# Side-chain chemistry at a minibinder interface with DOWNSTREAM OF FLC

This site on the Arabidopsis thaliana protein DOWNSTREAM OF FLC poses a problem of mixed chemistry. It consists largely of loops, where aromatic rings, charged groups and exposed backbone lie close together, so a binder must cover nonpolar surface while finding partners for the polar groups it buries.

Target sequence: VGTPFHIEGSVYCDTCRFGFETIATQYIRGARVRIVCKDRVTLKSELVGVAVTGPDGKYKVAVRGDRQDQQCLAELVHSPLSRCQEADPGRSTATVILTRSNGAASTRHYANAMGFFRDEPLRGCAALRKRYLADGDNRAI

Starting 83-residue minibinder: MKKLLIEIQLKLGGAKAIKSILPEEKAKKIVKAFQEIYRTTDFPSRAFQAKIYYVAFKVLGGRPNISYYEMKDGSLRVIVQEQ

In silico complex, binder last:
Amino acid sequence: VGTPFHIEGSVYCDTCRFGFETIATQYIRGARVRIVCKDRVTLKSELVGVAVTGPDGKYKVAVRGDRQDQQCLAELVHSPLSRCQEADPGRSTATVILTRSNGAASTRHYANAMGFFRDEPLRGCAALRKRYLADGDNRAI
Amino acid sequence: MKKLLIEIQLKLGGAKAIKSILPEEKAKKIVKAFQEIYRTTDFPSRAFQAKIYYVAFKVLGGRPNISYYEMKDGSLRVIVQEQ
């Protein structure tokens, strides 16, 4: 009868295909996500929640039970946005840790934003590439 | 499953790495940048989360997984894992 954990996260369209949110990001209403927890010992998976993003591109889902001994992920399932349905493999899951045993003050947890790639970059993306990716990337492209 | 790269405690009075396998210079860069974001942007806003991810992306050069915990002592714990 304990208070459930509440997971909140966002699903976005990566309008420039950069792999992260920018000022040009469009959040996706109606995207589907699931929460899956895997037992750390047996490696068995359990579907513990499903959600659909609201008008602002955020989803919320309640998951019951302290899952200290499980690894839990939010995962992209589907985007209804026709031009933005290719899941970004680097942003298609987000770790959620559903326990109070780690000293957490709240049962509300925030999942890393997850994204689909737009099929073609927006026209303004060249300028944004200079802003976000120039000068600072020490790794090869 | 996923490898821990760095775990950072953020407080109004300062930030520090709790655990890290990163080279010292990278760890210092991330800690400093996250502290500045914590001072200037409200958690859990989308802006906060996007800035944190961007810094991790730029410093690590990869696609990390990032988790957050709000702790009972009022601090925020940020956990950065390798995909």

The structures and binding effects described here, however plausible, are computed rather than measured. Each mutant carries replacements in the binder and is compared with the template, the best design up to that point.

## Helix 2 and the flanking loops

With A50R and R63L, computed binding goes down. Binder R50 keeps the contact with target E21 and adds T22, but L63 gives up the salt bridge to target D88 and the hydrogen bond to the G19 backbone. The lost charge pair is a likely cost.

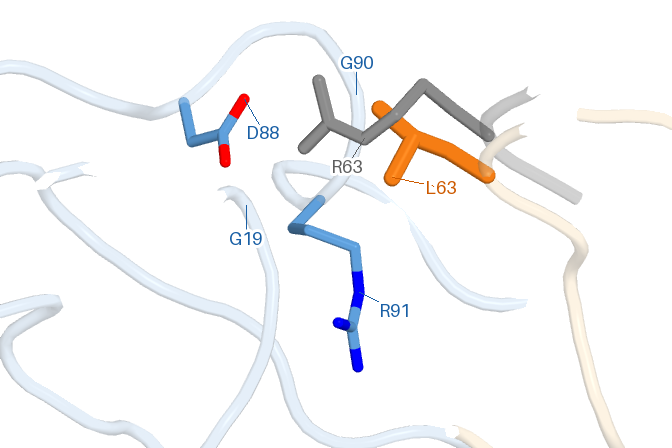
R63L beside target G19, D88, G90 and R91, with the old side chain gray, the new one orange and target residues blue. Each close-up shows one of several predicted models, with close polar atoms joined by dashes; the text goes by what most predictions agree on, which may be fewer bonds.

The F43L, I66L mutant underperforms in silico. Binder L66 retains a backbone hydrogen bond to target N112 and now rests against it, whereas L43 loses contact with target Y110, perhaps for lack of an aromatic ring.

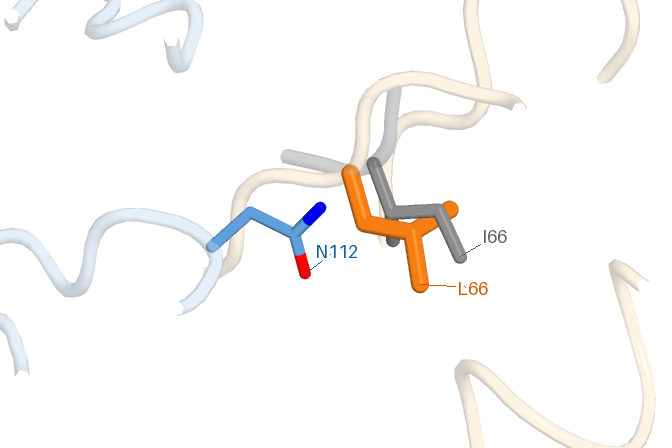
I66L next to target N112.

P44S with Y54K is disfavored by the calculation. Serine still meets target Y110, but lysine leaves the target rings F20 and Y132 for A140 and I141. Uncovering this aromatic patch probably contributes.

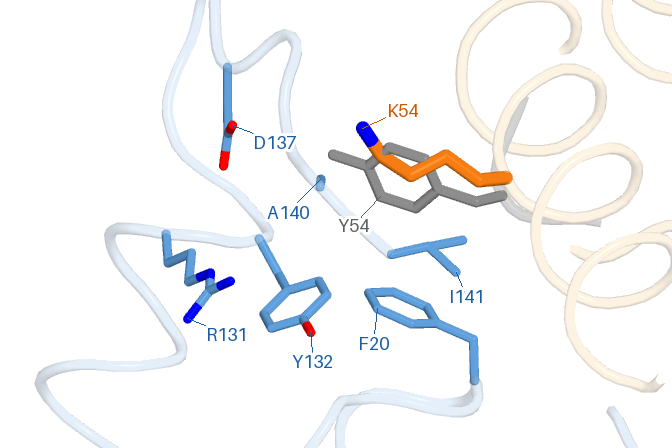
Y54K with target F20, Y132, A140 and I141.

M1Y, K2F and A50F leave computed binding about the same and are not retained. The new rings add contacts with target K38, L73 and Y132, respectively, but binder Y54 and F57 lose target F20, which may offset those gains.

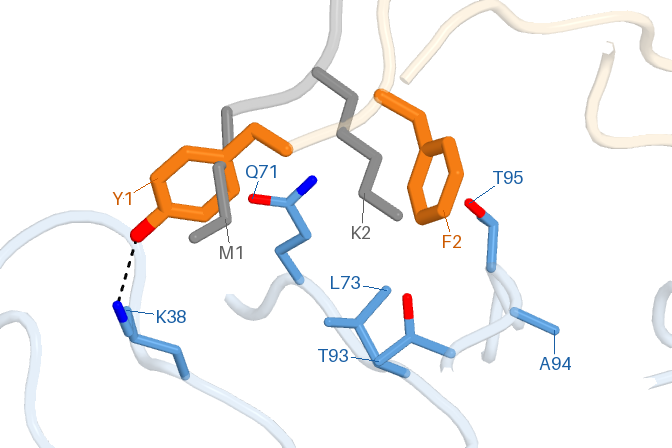
K2F and M1Y near target K38, Q71, L73 and A94.

## Polar contacts around helix 2

The K2H, R46W mutant is expected to be a weaker binder. In the template, R46 lies along target Y27 and K58, despite the latter's like charge, and hydrogen-bonds to target S10 and the D56 backbone. Tryptophan trades all this for contact with target T22, and a bond from H2 to target T95 apparently cannot compensate.

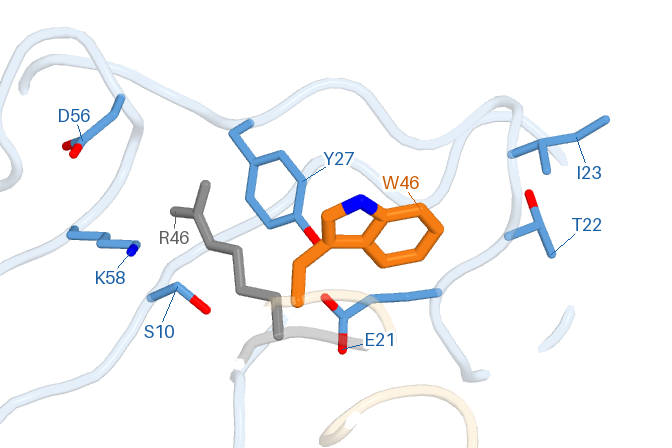
R46W among target S10, T22, Y27, D56 and K58.

Combining R46P, R63N and M71S sends computed binding down. Proline stays against target Y27 and K58 but cannot donate hydrogen bonds, N63 lacks the salt bridge to target D88, and S71 only grazes target G103. Any of these losses could matter.

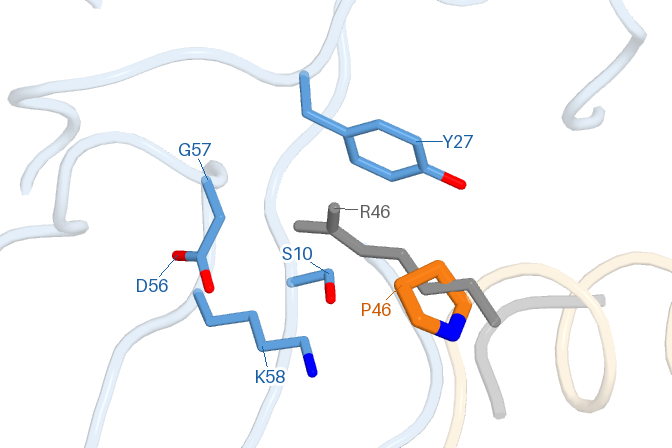
R46P with target S10, Y27, D56 and K58.

The calculation disfavors the A50H, G61W, R63S mutant. Histidine bonds to target T22 and Y27, and tryptophan reaches target L133 and D137 through R139. However, the binder shifts, position 63 loses target D88, and Y54 parts from target F20, so the added contacts seem to come at the expense of existing ones.

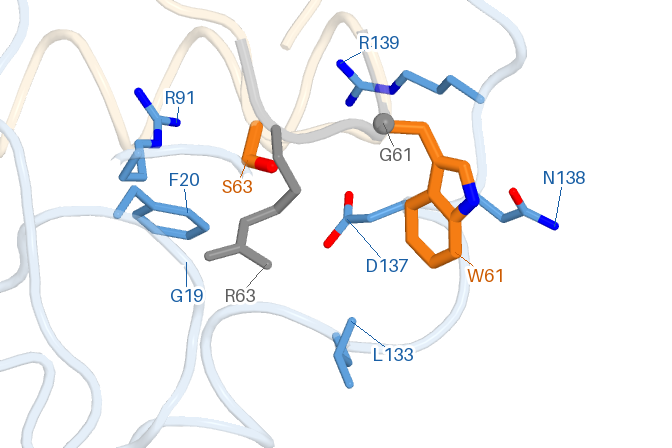
R63S and G61W near target F20, R91, L133 and N138, with the old binder laid onto the new pose.

K58Y with E70L performs about as well as the template in silico, and the template stays. Binder Y58 gains a hydrogen bond to the target D137 backbone, while N65 loses one to target T95. Position 70 holds target A105 through its main chain, which leucine does too.

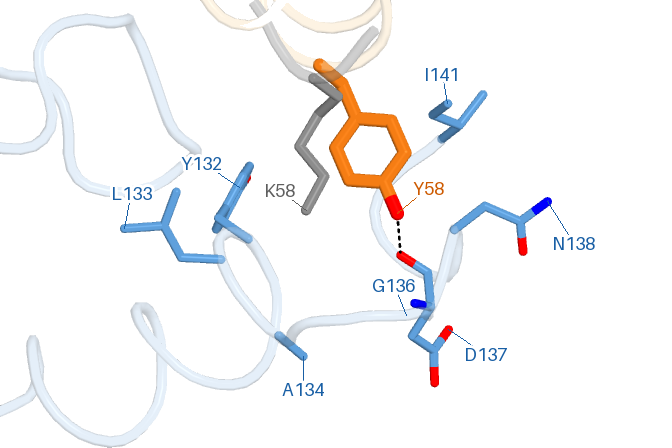
Binder K58Y near target Y132, A134 and D137.

## The aromatic patch and strand 3

M1G with Y54I slightly outperforms the template in silico and takes its place. Glycine all but withdraws from target Q71. Isoleucine still covers target F20 and Y132 and reaches I141, while binder K58 takes over hydrogen bonding to the target Y132 backbone. An aliphatic side chain thus appears sufficient for this patch.

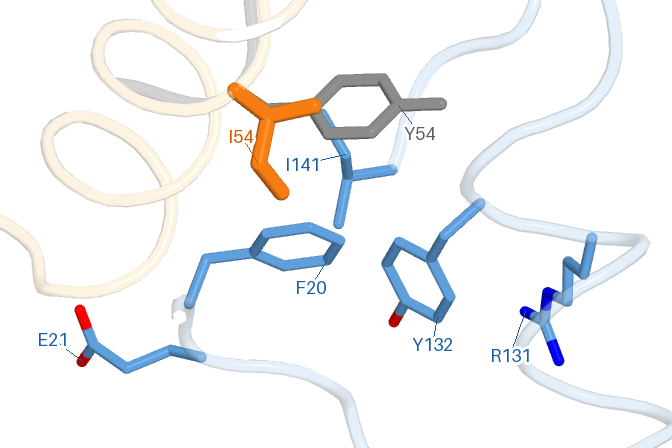
Y54I against target F20, Y132 and I141.

Computed binding goes up with F43Y, Y53N and Y69E, and all are carried forward. Binder Y43 keeps target Y110, and E69 keeps target I97 and N102. N53 exchanges ring packing for hydrogen bonds to target R91 and N112, while binder Q49 gains bonds to the backbone of target A111 and A113. This polar network may explain the gain, although no replacement is tested alone.

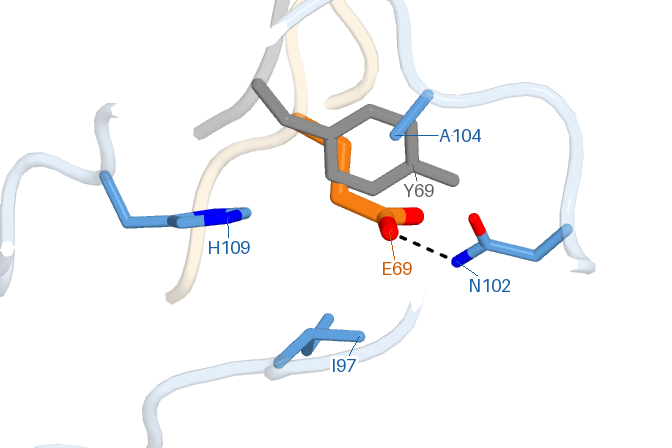
Y69E beside target I97, N102 and A104.

I54R and F57Y make little difference to computed binding and are set aside. Arginine still covers target F20 and Y132, presumably with its hydrocarbon stem, and bonds to the backbone of target E21 and I141. Tyrosine reproduces the phenylalanine's contacts with target F20 and L133.

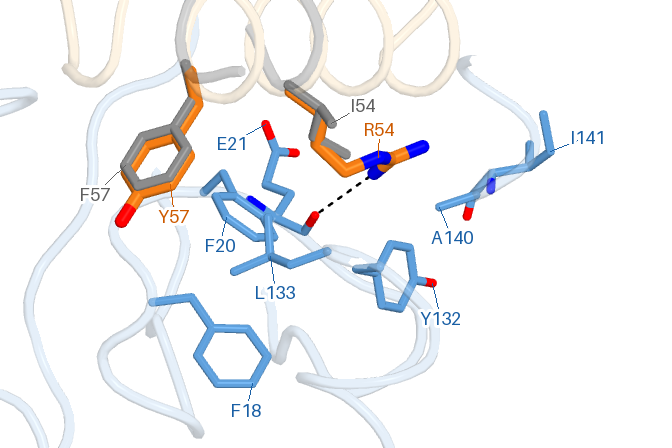
I54R and F57Y with target F20, E21, Y132, L133 and I141.

The R46N, I54P mutant underperforms in silico. Both new residues keep their predecessors' target partners, so their contacts do not explain the result. Proline may strain helix 2, which would be consistent with binder N53 losing its bond to target R91.

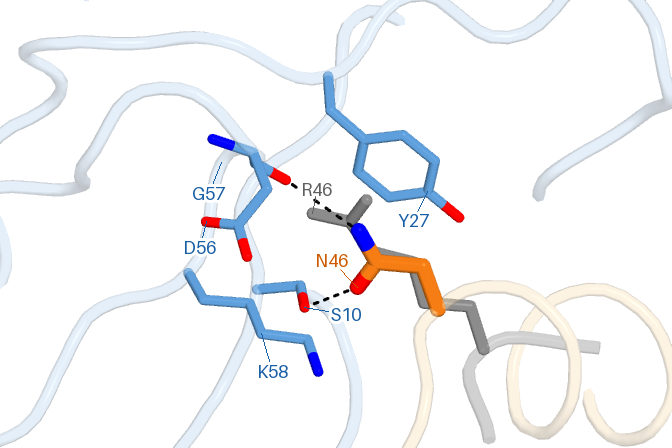
R46N among target S10, Y27, D56 and K58.

N65Y with I66T is expected to give a far weaker binder. The compact binder N65 hydrogen-bonds to target T95, whereas tyrosine engages T93 instead. Threonine bonds to target N112, but binder Q49 loses its packing there and N53 its bond to target R91. The pair seems to disturb the polar fit of both strand and helix.

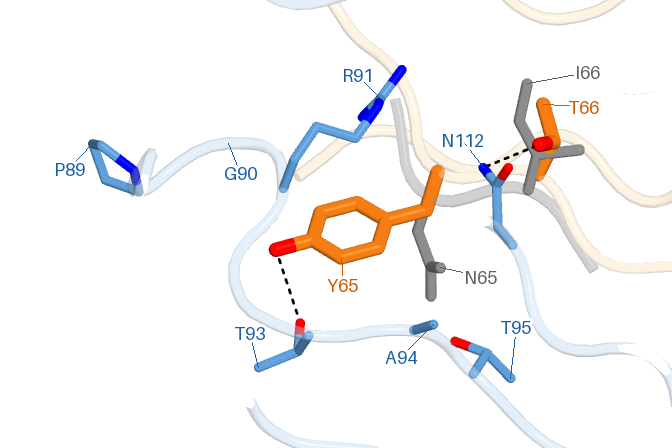
N65Y and I66T near target R91, T93, T95 and N112.

R46H with I54L is slightly disfavored by the calculation. Leucine maintains contact with target F20 and Y132, and histidine keeps most of arginine's partners but misses target S10. That loss, or the release of binder Q49 from target A111 through A113, could account for the small decline.

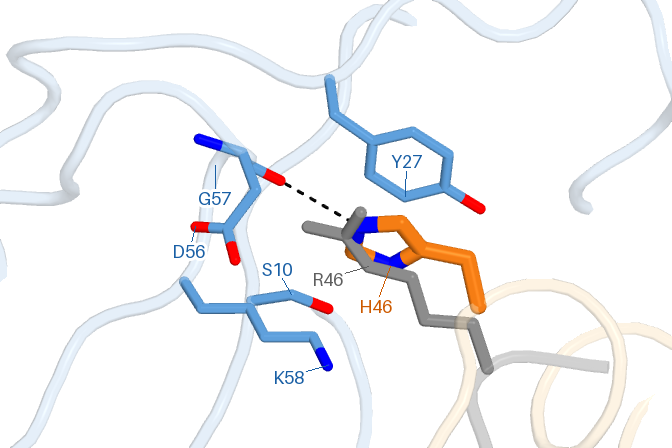
R46H beside target S10, Y27, D56 and K58.

## Strand 3 and the loop leading into it

With R63K and E69I, computed binding goes up slightly, and this mutant becomes the template. Lysine preserves arginine's contacts, including the salt bridge to target D88. Isoleucine gives up the hydrogen bond to target N102 but lies against I97 and A104, a nonpolar surface that plausibly suits it better than it does glutamate.

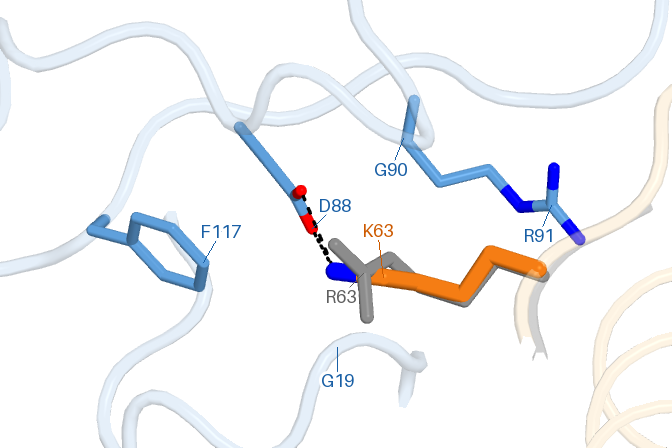
R63K with target G19, D88, G90 and R91.

The E36W, K63Q, E70D mutant underperforms in silico by a wide margin. Tryptophan scarcely reaches the target, and aspartate keeps the main-chain bond to target A105. Neutral glutamine cannot form the salt bridge to target D88, making it the likeliest cause, though binder N65 also loses its bond to the target T95 backbone.

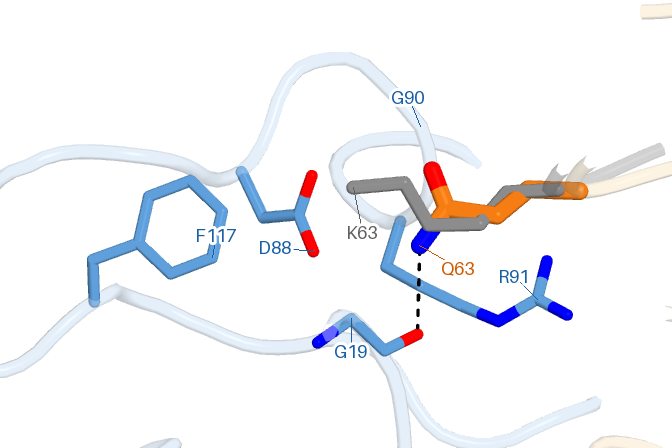
K63Q with target G19, D88, G90 and R91.

## The interface as a whole

The best design overall is the template last reached, which differs from the start by M1G, F43Y, Y53N, Y54I, R63K and Y69I. It is expected to be a far stronger binder than the start, and its interface is predicted with confidence.

Final sequence: GKKLLIEIQLKLGGAKAIKSILPEEKAKKIVKAFQEIYRTTDYPSRAFQAKINIVAFKVLGGKPNISYIEMKDGSLRVIVQEQ

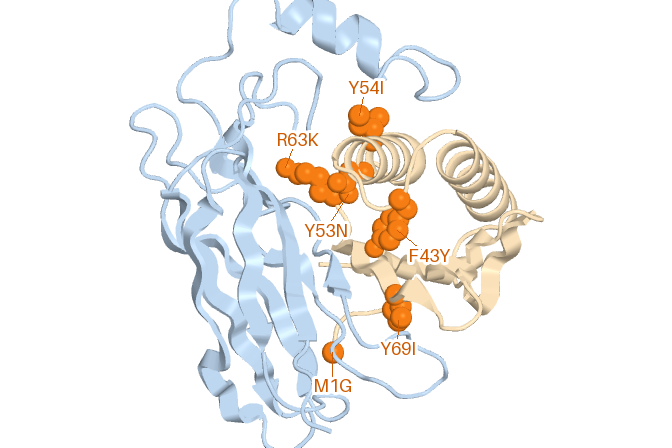
The final complex, with the target pale blue, the binder pale orange and side chains that differ from the start as orange spheres.

Because replacements come in groups, preferences at single positions are inferences. The predictions favor a positive charge, lysine or arginine, at binder position 63 opposite target D88, and arginine at 46 to span target S10, Y27 and D56. Over target F20, Y132 and L133, they favor side chains that supply nonpolar surface, such as binder I54 and F57. The amides of binder Q49, N53 and N65 suit the polar groups around target R91, T95 and N112, while binder I69 fits target I97 and A104, and positions 70 and 72 contribute main-chain hydrogen bonds.

The predictions argue against a neutral residue at binder position 63, a bulky ring at 65, proline in helix 2, and large side chains that gain peripheral contacts while displacing the central ones.